The starting design is a 68-residue minibinder that lays one strand and one helix against a putative transcriptional regulator from Alteromonadales. Binding is predicted here rather than measured, and the structures and contacts are computed too.

Target: MKSFPFYEISASAGVGLLAEVEERPKTISFEPHWLRNEIGVYPNNVFLMLVDGDSMQPTLKNGSMIMVNRDVDNLSDGVYVMRHDNNLLVKRLQMLPGGIIRVKSDNTMYDPWEITKSQLDGEELALIGRVVWTGQKM

Starting design: SNTQILEYEFRLYDANGKLLVAKRVDIEAPRDLNTPEARQELYERIGEKLVEVAEEYRRKRKAEEAQQ

Predicted complex (target, then binder):
Amino acid sequence: MKSFPFYEISASAGVGLLAEVEERPKTISFEPHWLRNEIGVYPNNVFLMLVDGDSMQPTLKNGSMIMVNRDVDNLSDGVYVMRHDNNLLVKRLQMLPGGIIRVKSDNTMYDPWEITKSQLDGEELALIGRVVWTGQKM
Amino acid sequence: SNTQILEYEFRLYDANGKLLVAKRVDIEAPRDLNTPEARQELYERIGEKLVEVAEEYRRKRKAEEAQQ
């Protein structure tokens, strides 16, 4: 039985707080072998965080908890955590032809924007991981 | 009382983003979540429930495979 790191992080806290929490993770115990094969979660590569804001409503309400897998082998459609400058963002990514990625907020009050895959490895923007579990407070 | 019942909807996804489980759960938690200790209690109970939900999914998958 292995434990997953469990960090109390909010999107507004940014990457700096994520690094600090990784030194002293709290853990949740699982039987991880089937989780890796079925869900793609491996303890070394996951963390939990809180959603801050309303950009992903109604999918994720403010204060929802998400589990993020940093080991993204294939970039496909899904919900991801990204770093923009010093802030963490939760967004829906849609893969478009020509290496274009549409970055969407599920809350339609927010406009989508487009990036290239090379921009996800730049100074202003970085991919942190894919959301593999959510706990939405009802 | 010093406790409350929080209702969550848990959703688990596979490596390709496919929804595997969606389930509403009740979590007993401290009423005041302003301290790290109280939040740790909540997180531990959430983790226990997540294991339960994940194991239930695995059992259903094995049963479905046995019917084929």

The binder's first strand pairs with the target's C-terminal strand, with backbone hydrogen bonds from binder Glu7, Glu9, Arg11 and Tyr13 to target Met138, Gln136, Thr134 and Val132, respectively. Binder Phe10, Leu12, Ile46 and Leu50 gather around target Trp133. The binder's helix stretches from target Glu8 and Lys26, past Phe6, Met65 and Phe30, to Trp34. Each trial alters the best design so far, called the parent.

Trial 1 makes the change p.Glu9Gln, and predicted affinity stays about level. Like the glutamate, the glutamine bonds through its backbone to target Gln136 and rests against Met138. Neither contact needs a negative charge, which probably explains the indifference. The parent keeps Glu9.

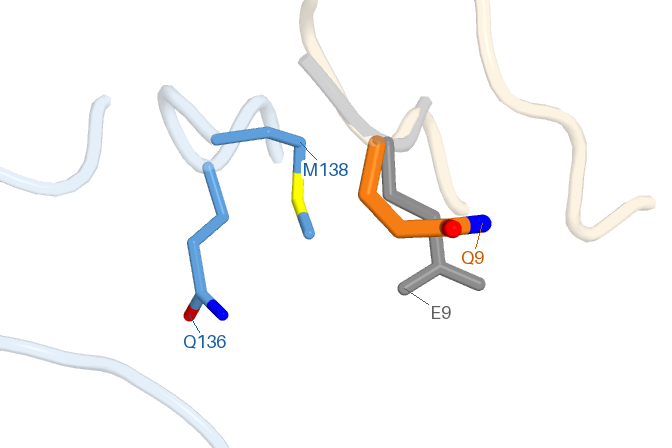
The p.Glu9Gln change beside target Gln136 and Met138, with the old side chain in gray, the new one in orange and target residues in blue. Here and below, any dashes link polar atoms that lie close in one sampled model; only those that persist from model to model count as bonds in the text.

Trial 2 combines p.Tyr13Trp with p.Ala22Gln for a predicted gain. Position 13, at the end of the pairing strand, keeps its backbone bond to target Val132, while its side-chain contact moves from Val132 to Trp133. Position 22, on the binder's second strand, has no lasting contact with the target in either form. The broader ring may suit this hydrophobic patch, but the trial cannot divide the credit. Both changes enter the parent.

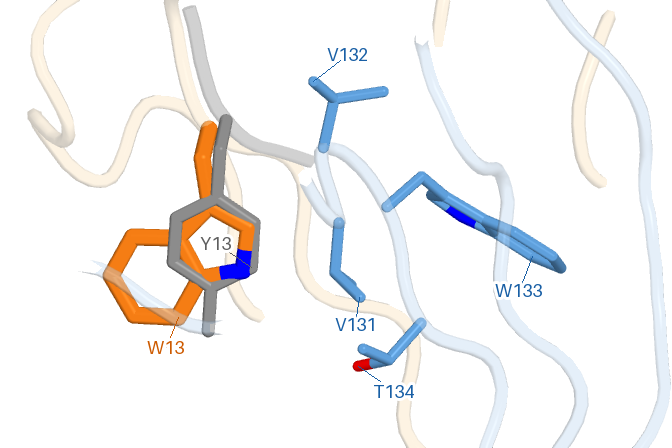
The p.Tyr13Trp change with target Val131, Val132, Trp133 and Thr134.

In trial 3, p.Trp13Met ranks lower. The methionine retains the backbone bond and touches target Val131, Val132 and Trp133, so it is hardly short of neighbors. However, binder Arg11 loses a hydrogen bond to the backbone of target Thr59, and binder Leu12 leaves target Ile39. A rigid aromatic ring may support this end of the strand better than a flexible chain. Trp13 stays.

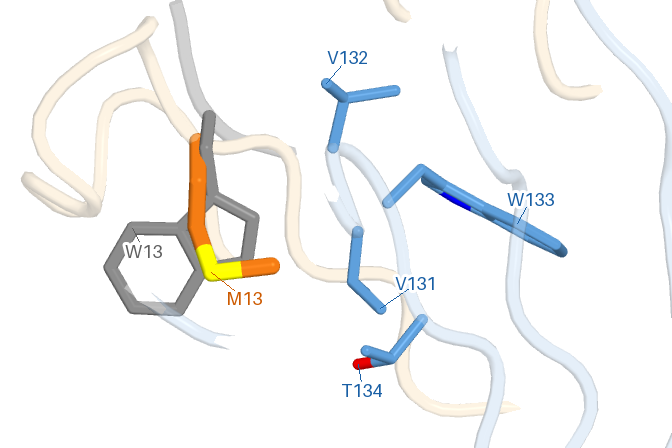
The p.Trp13Met change next to target residues Val131 to Thr134.

Trial 4 introduces p.Glu7Pro and p.Glu44Pro, and the predicted loss is large. In the parent, Glu7 pairs with target Met138, while Glu44 sits in the helix and only grazes target Thr27. The variant cannot be placed on the target with confidence, so its contacts are unknown. Proline has no backbone NH and can disrupt both strands and helices, making either change a plausible cause. Neither is kept.

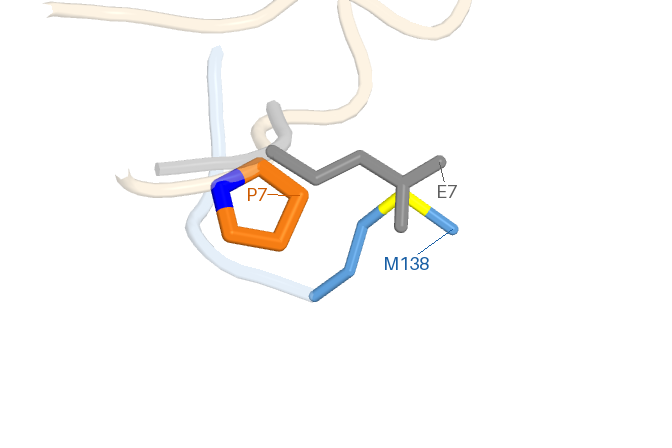
The p.Glu7Pro change near target Met138.

With p.Gln40Met in trial 5, predicted affinity increases. The glutamine, early in the binder's helix, makes only marginal contact with target Lys26. Methionine settles against both Lys26 and Phe6, and its nonpolar chain is a likely better match for an aromatic ring and the hydrocarbon stem of a lysine. The gain comes even though binder Tyr43 loses its hydrogen bond to target Glu8. Met40 joins the parent.

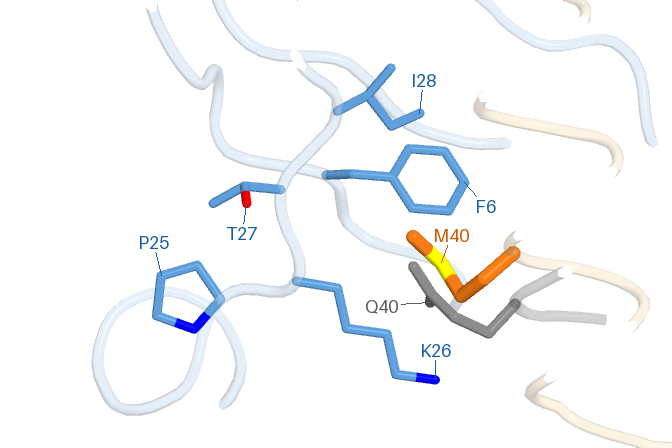
The p.Gln40Met change among target Phe6, Pro25, Lys26, Thr27 and Ile28.

Trial 6 tests p.Phe10Met, which is predicted to be severely damaging. The phenylalanine lies over target Trp133 and Gly135, whereas methionine reaches only Trp133. Glycine has no side chain, so it leaves a patch of strand that a flat ring seems well suited to cover. Binder Arg24 also loses touch with target Met138, and a new hydrogen bond from binder Arg58 to target His33 does not make up the difference. Phe10 is retained.

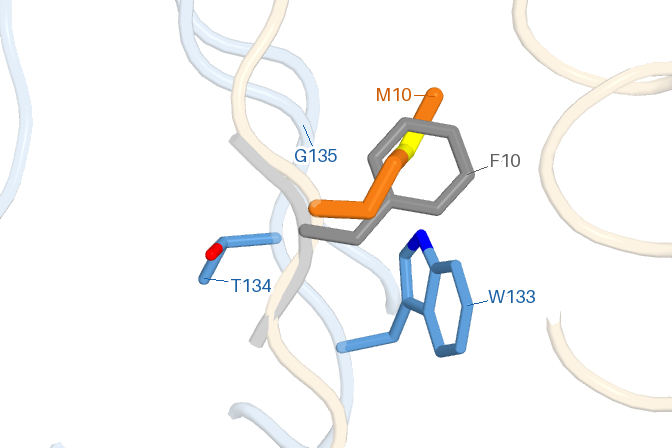
The p.Phe10Met change alongside target Trp133, Thr134 and Gly135.

In trial 7, p.Met40Arg together with p.Tyr43Ile ranks far lower. The original residues lie one helical turn apart and share target Phe6, with Met40 also touching Lys26 and Tyr43 reaching Glu8 and Met65. No reliable bound arrangement emerges for the variant. Arginine could bring unwelcome positive charge near target Lys26, and isoleucine may be too short to replace the ring, but both ideas are conjecture. The parent stands.

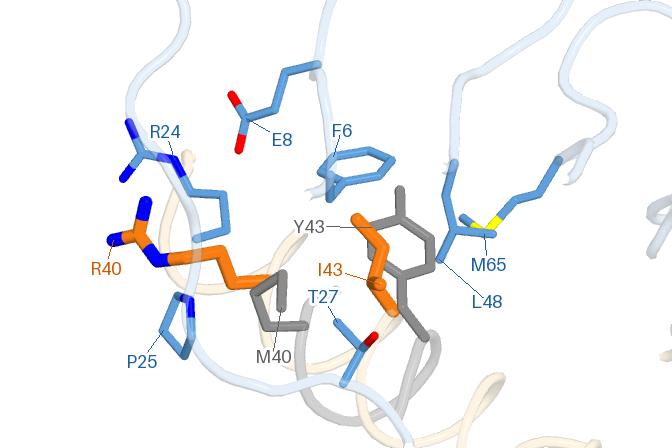
The p.Tyr43Ile and p.Met40Arg changes, with target residues including Phe6, Glu8, Thr27 and Met65.

Trial 8 pairs p.Arg11Lys with p.Tyr43Glu, and predicted affinity decreases. Lysine preserves arginine's hydrogen bond to the backbone of target Thr59 and the strand pairing with Thr134, though it drops a further hydrogen bond to Thr134. Glu43 holds none of the tyrosine's contacts with target Phe6, Glu8 and Met65. Binder Arg39 also loses its salt bridge to target Glu8, and binder Met40 comes off Phe6. An acid is probably a poor fit for a greasy patch bordered by another acid, although the lysine may contribute to the loss. Both changes are discarded.

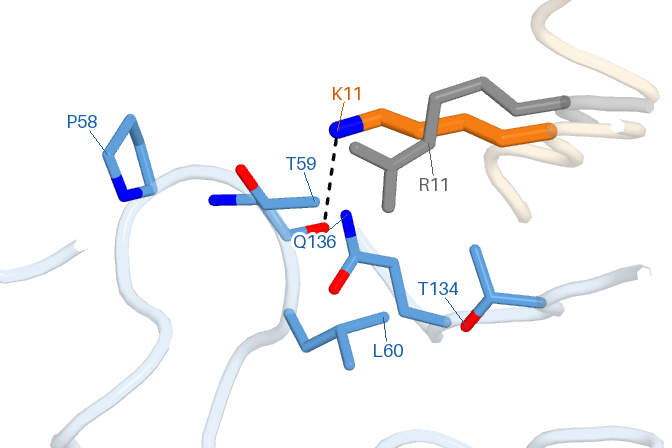
The p.Arg11Lys change near target Thr59, Leu60, Thr134 and Gln136.

The changes in trial 9 are p.Arg11Gln and p.Ala15Val, and the result is inferior by the score. The shorter glutamine keeps only the backbone pairing with target Thr134, giving up arginine's other bonds to Thr59 and Thr134. In the loop after the strand, Val15 touches target Gly40 but lacks alanine's backbone bond to Ile39. Binder Trp13 also trades target Trp133 for Thr59, Val79 and Val131. Lost hydrogen bonds at either position could account for the drop, and neither change carries forward.

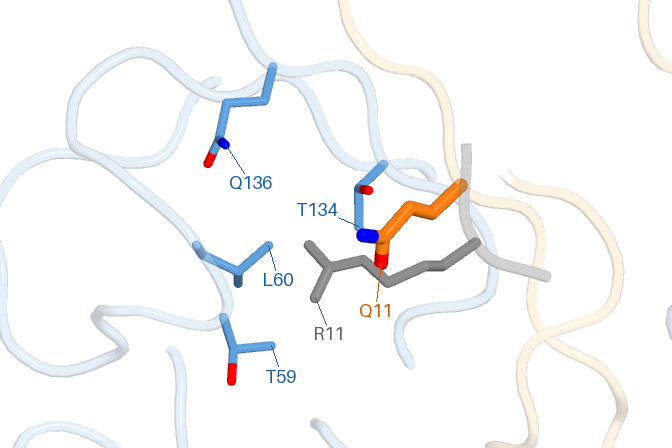
The p.Arg11Gln change with target Thr59, Leu60, Thr134 and Gln136.

For p.Tyr8Val plus p.Tyr43Arg in trial 10, predicted affinity falls sharply. The parent's Tyr8 spans target Gly135, Gln136 and Lys137, while Tyr43 covers Phe6, Glu8 and Met65. The variant's position on the target is too uncertain to read contacts from. Removing a broad ring from both the strand and the helix plausibly costs too much packing, even if arginine could in principle pair with target Glu8. Both tyrosines remain.

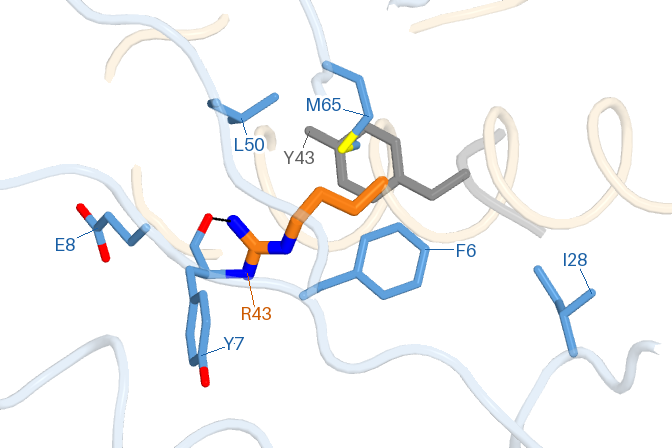
The p.Tyr43Arg change among target Phe6, Glu8, Ile28, Leu50 and Met65.

Trial 11 brings p.Tyr8Arg and p.Leu12Phe, with a heavy predicted loss and no dependable model of the complex. Arginine would put a positive charge where the tyrosine touches target Lys137. Phenylalanine would need more room than the leucine that fits against target Ile39 and Trp133. Repulsion and crowding are both possible, and the trial does not distinguish them. The parent is unchanged.

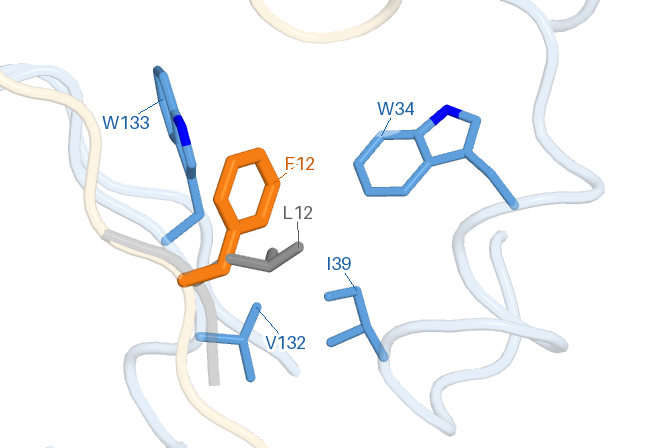
The p.Leu12Phe change beside target Trp34, Ile39, Val132 and Trp133.

In trial 12, p.Trp13Ile with p.Leu50Trp ranks far below the parent. There, Trp13 lies along target Val132, Trp133 and Thr134, and binder Leu50 meets target Phe30 and Trp133. The variant finds no convincing placement. Isoleucine removes the ring at position 13, as methionine did, and a tryptophan at 50 may overfill the space between two target aromatics. Which matters more is unresolved, and both are dropped.

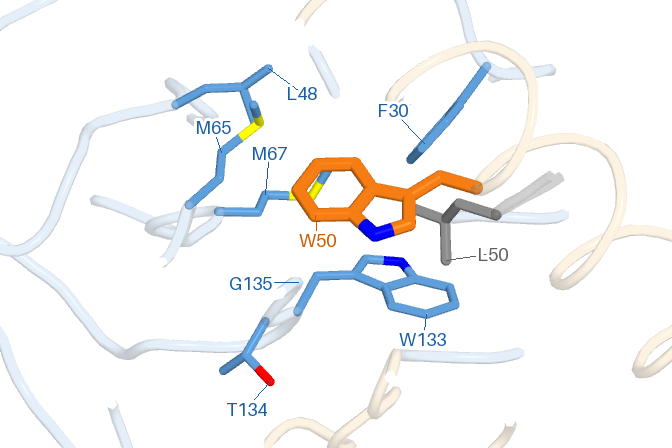
The p.Leu50Trp change, with target residues including Phe30, Met65, Met67 and Trp133.

Trial 13 makes the change p.Val51Gly, which is predicted to be strongly advantageous. The valine projects from the helix onto target Phe30, while glycine merely brushes Trp34. New contacts appear elsewhere, from binder Asp14 to target Ile39 and from binder Tyr57 to target Glu38. Glycine usually destabilizes a helix, and the local contacts alone do not explain the gain. One reading is that removing the branched side chain lets the binder settle more snugly against the target's helix. Gly51 becomes part of the parent.

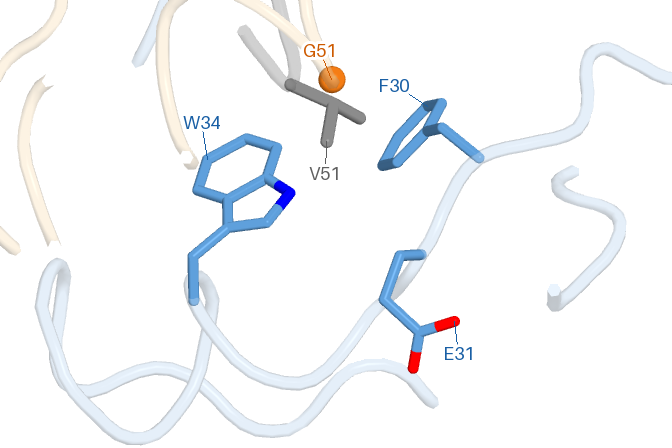
The p.Val51Gly change facing target Phe30, Glu31 and Trp34.

Trial 14 combines p.Ala15Lys and p.Tyr43Gly for a large predicted loss. Lys15 replaces alanine's bond to target Ile39 with bonds to the backbones of Asn37 and Glu38, and it touches Gly40. Gly43 only skims target Phe6 and Met65, where tyrosine packs against both, along with target Glu8 and Leu50. The binder shifts as a whole: its Arg11 loses hydrogen bonds to target Thr59 and Thr134, and its Asp14 leaves target Ile39 and sits near the like-charged Glu38. The missing ring and the rearranged loop may both contribute. Neither change is adopted.

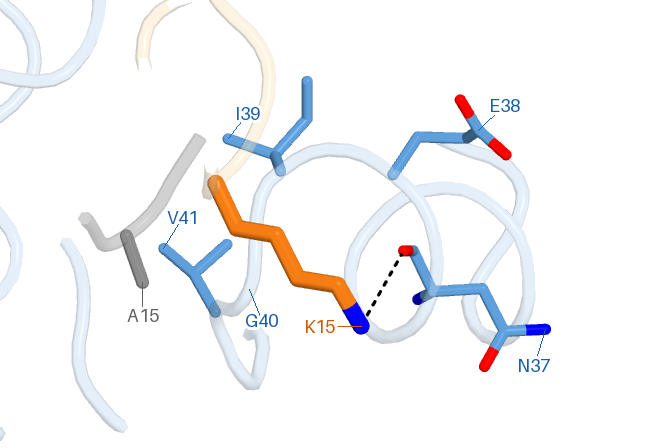
The p.Ala15Lys change along the target stretch from Asn37 to Val41.

In trial 15, p.Trp13Tyr is predicted to be tolerated, ranking about even with the parent. Tyrosine keeps the backbone bond and packing with target Val132 but gives up Trp133 and Thr134. Binder Arg11 loses hydrogen bonds to target Thr59 and Thr134, while binder Tyr43 regains its bond to target Glu8. Either ring appears to serve in this background, which cautions against crediting tryptophan alone for trial 2. It also shows that losing those Arg11 bonds need not lower the ranking. The parent keeps Trp13.

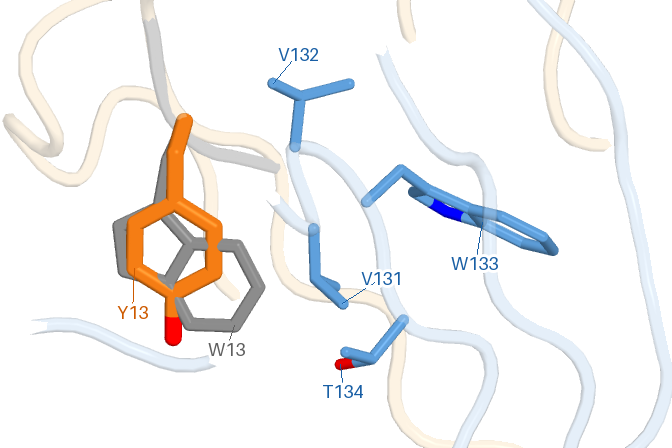
The p.Trp13Tyr change next to target residues Val131 to Thr134.

Trial 16 tries p.Gln4Glu, and predicted affinity is essentially unchanged. Position 4 lies near the start of the first strand, where neither residue makes persistent contact with the target, so the added charge presumably has little to act on. Gln4 stays.

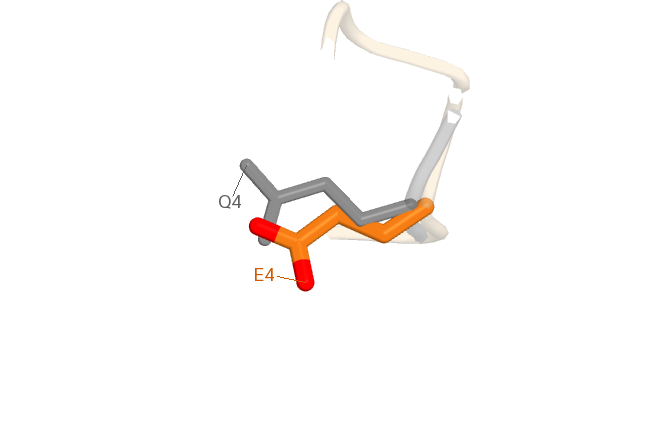
The p.Gln4Glu change, with no target residue close enough to be drawn.

The best design overall comes from trial 13 and carries p.Tyr13Trp, p.Ala22Gln, p.Gln40Met and p.Val51Gly. It ranks far higher than the starting design, and its interface is modelled with confidence. The strand pairing is preserved, and binder Tyr57, Arg58 and Arg61 now meet target Glu38, with Arg61 forming a salt bridge.

Final design: SNTQILEYEFRLWDANGKLLVQKRVDIEAPRDLNTPEARMELYERIGEKLGEVAEEYRRKRKAEEAQQ

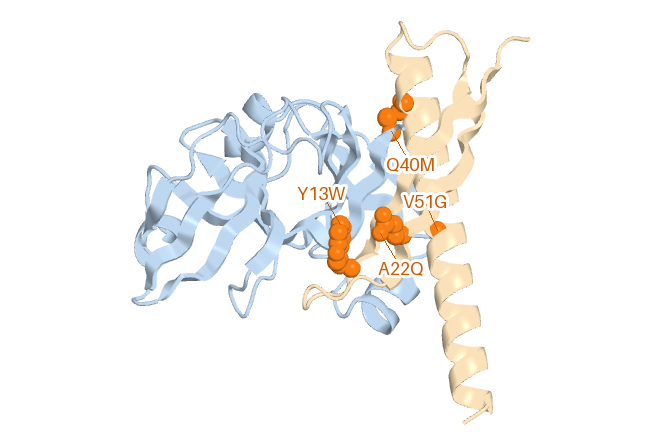
The whole final complex, with the target in pale blue, the binder in pale orange and the side chains that differ from the start as orange spheres.

For this target, the predictions favor a binder strand that pairs through positions 7, 9, 11 and 13 with the target's Val132 to Met138 stretch. They prefer phenylalanine to methionine at binder position 10, over target Trp133 and Gly135, and an aromatic ring at 13, whether tryptophan or tyrosine. On the helix, they favor nonpolar methionine at 40, against target Phe6 and Lys26, and glycine over valine at 51, near target Phe30 and Trp34. Binder positions 4 and 9 accept either glutamate or glutamine.

The remaining preferences are less certain because they come from paired changes. Every variant that replaces binder Tyr43 ranks lower, suggesting that the target's Phe6 and Met65 patch suits a broad ring. The predictions also lean toward keeping binder Tyr8, Arg11 and Ala15, with leucines at 12 and 50. They weigh against prolines in the pairing strand or helix, extra bulk at 12 and 50 beside target Trp133, and charged side chains in place of the binder's packing residues at 8, 40 and 43.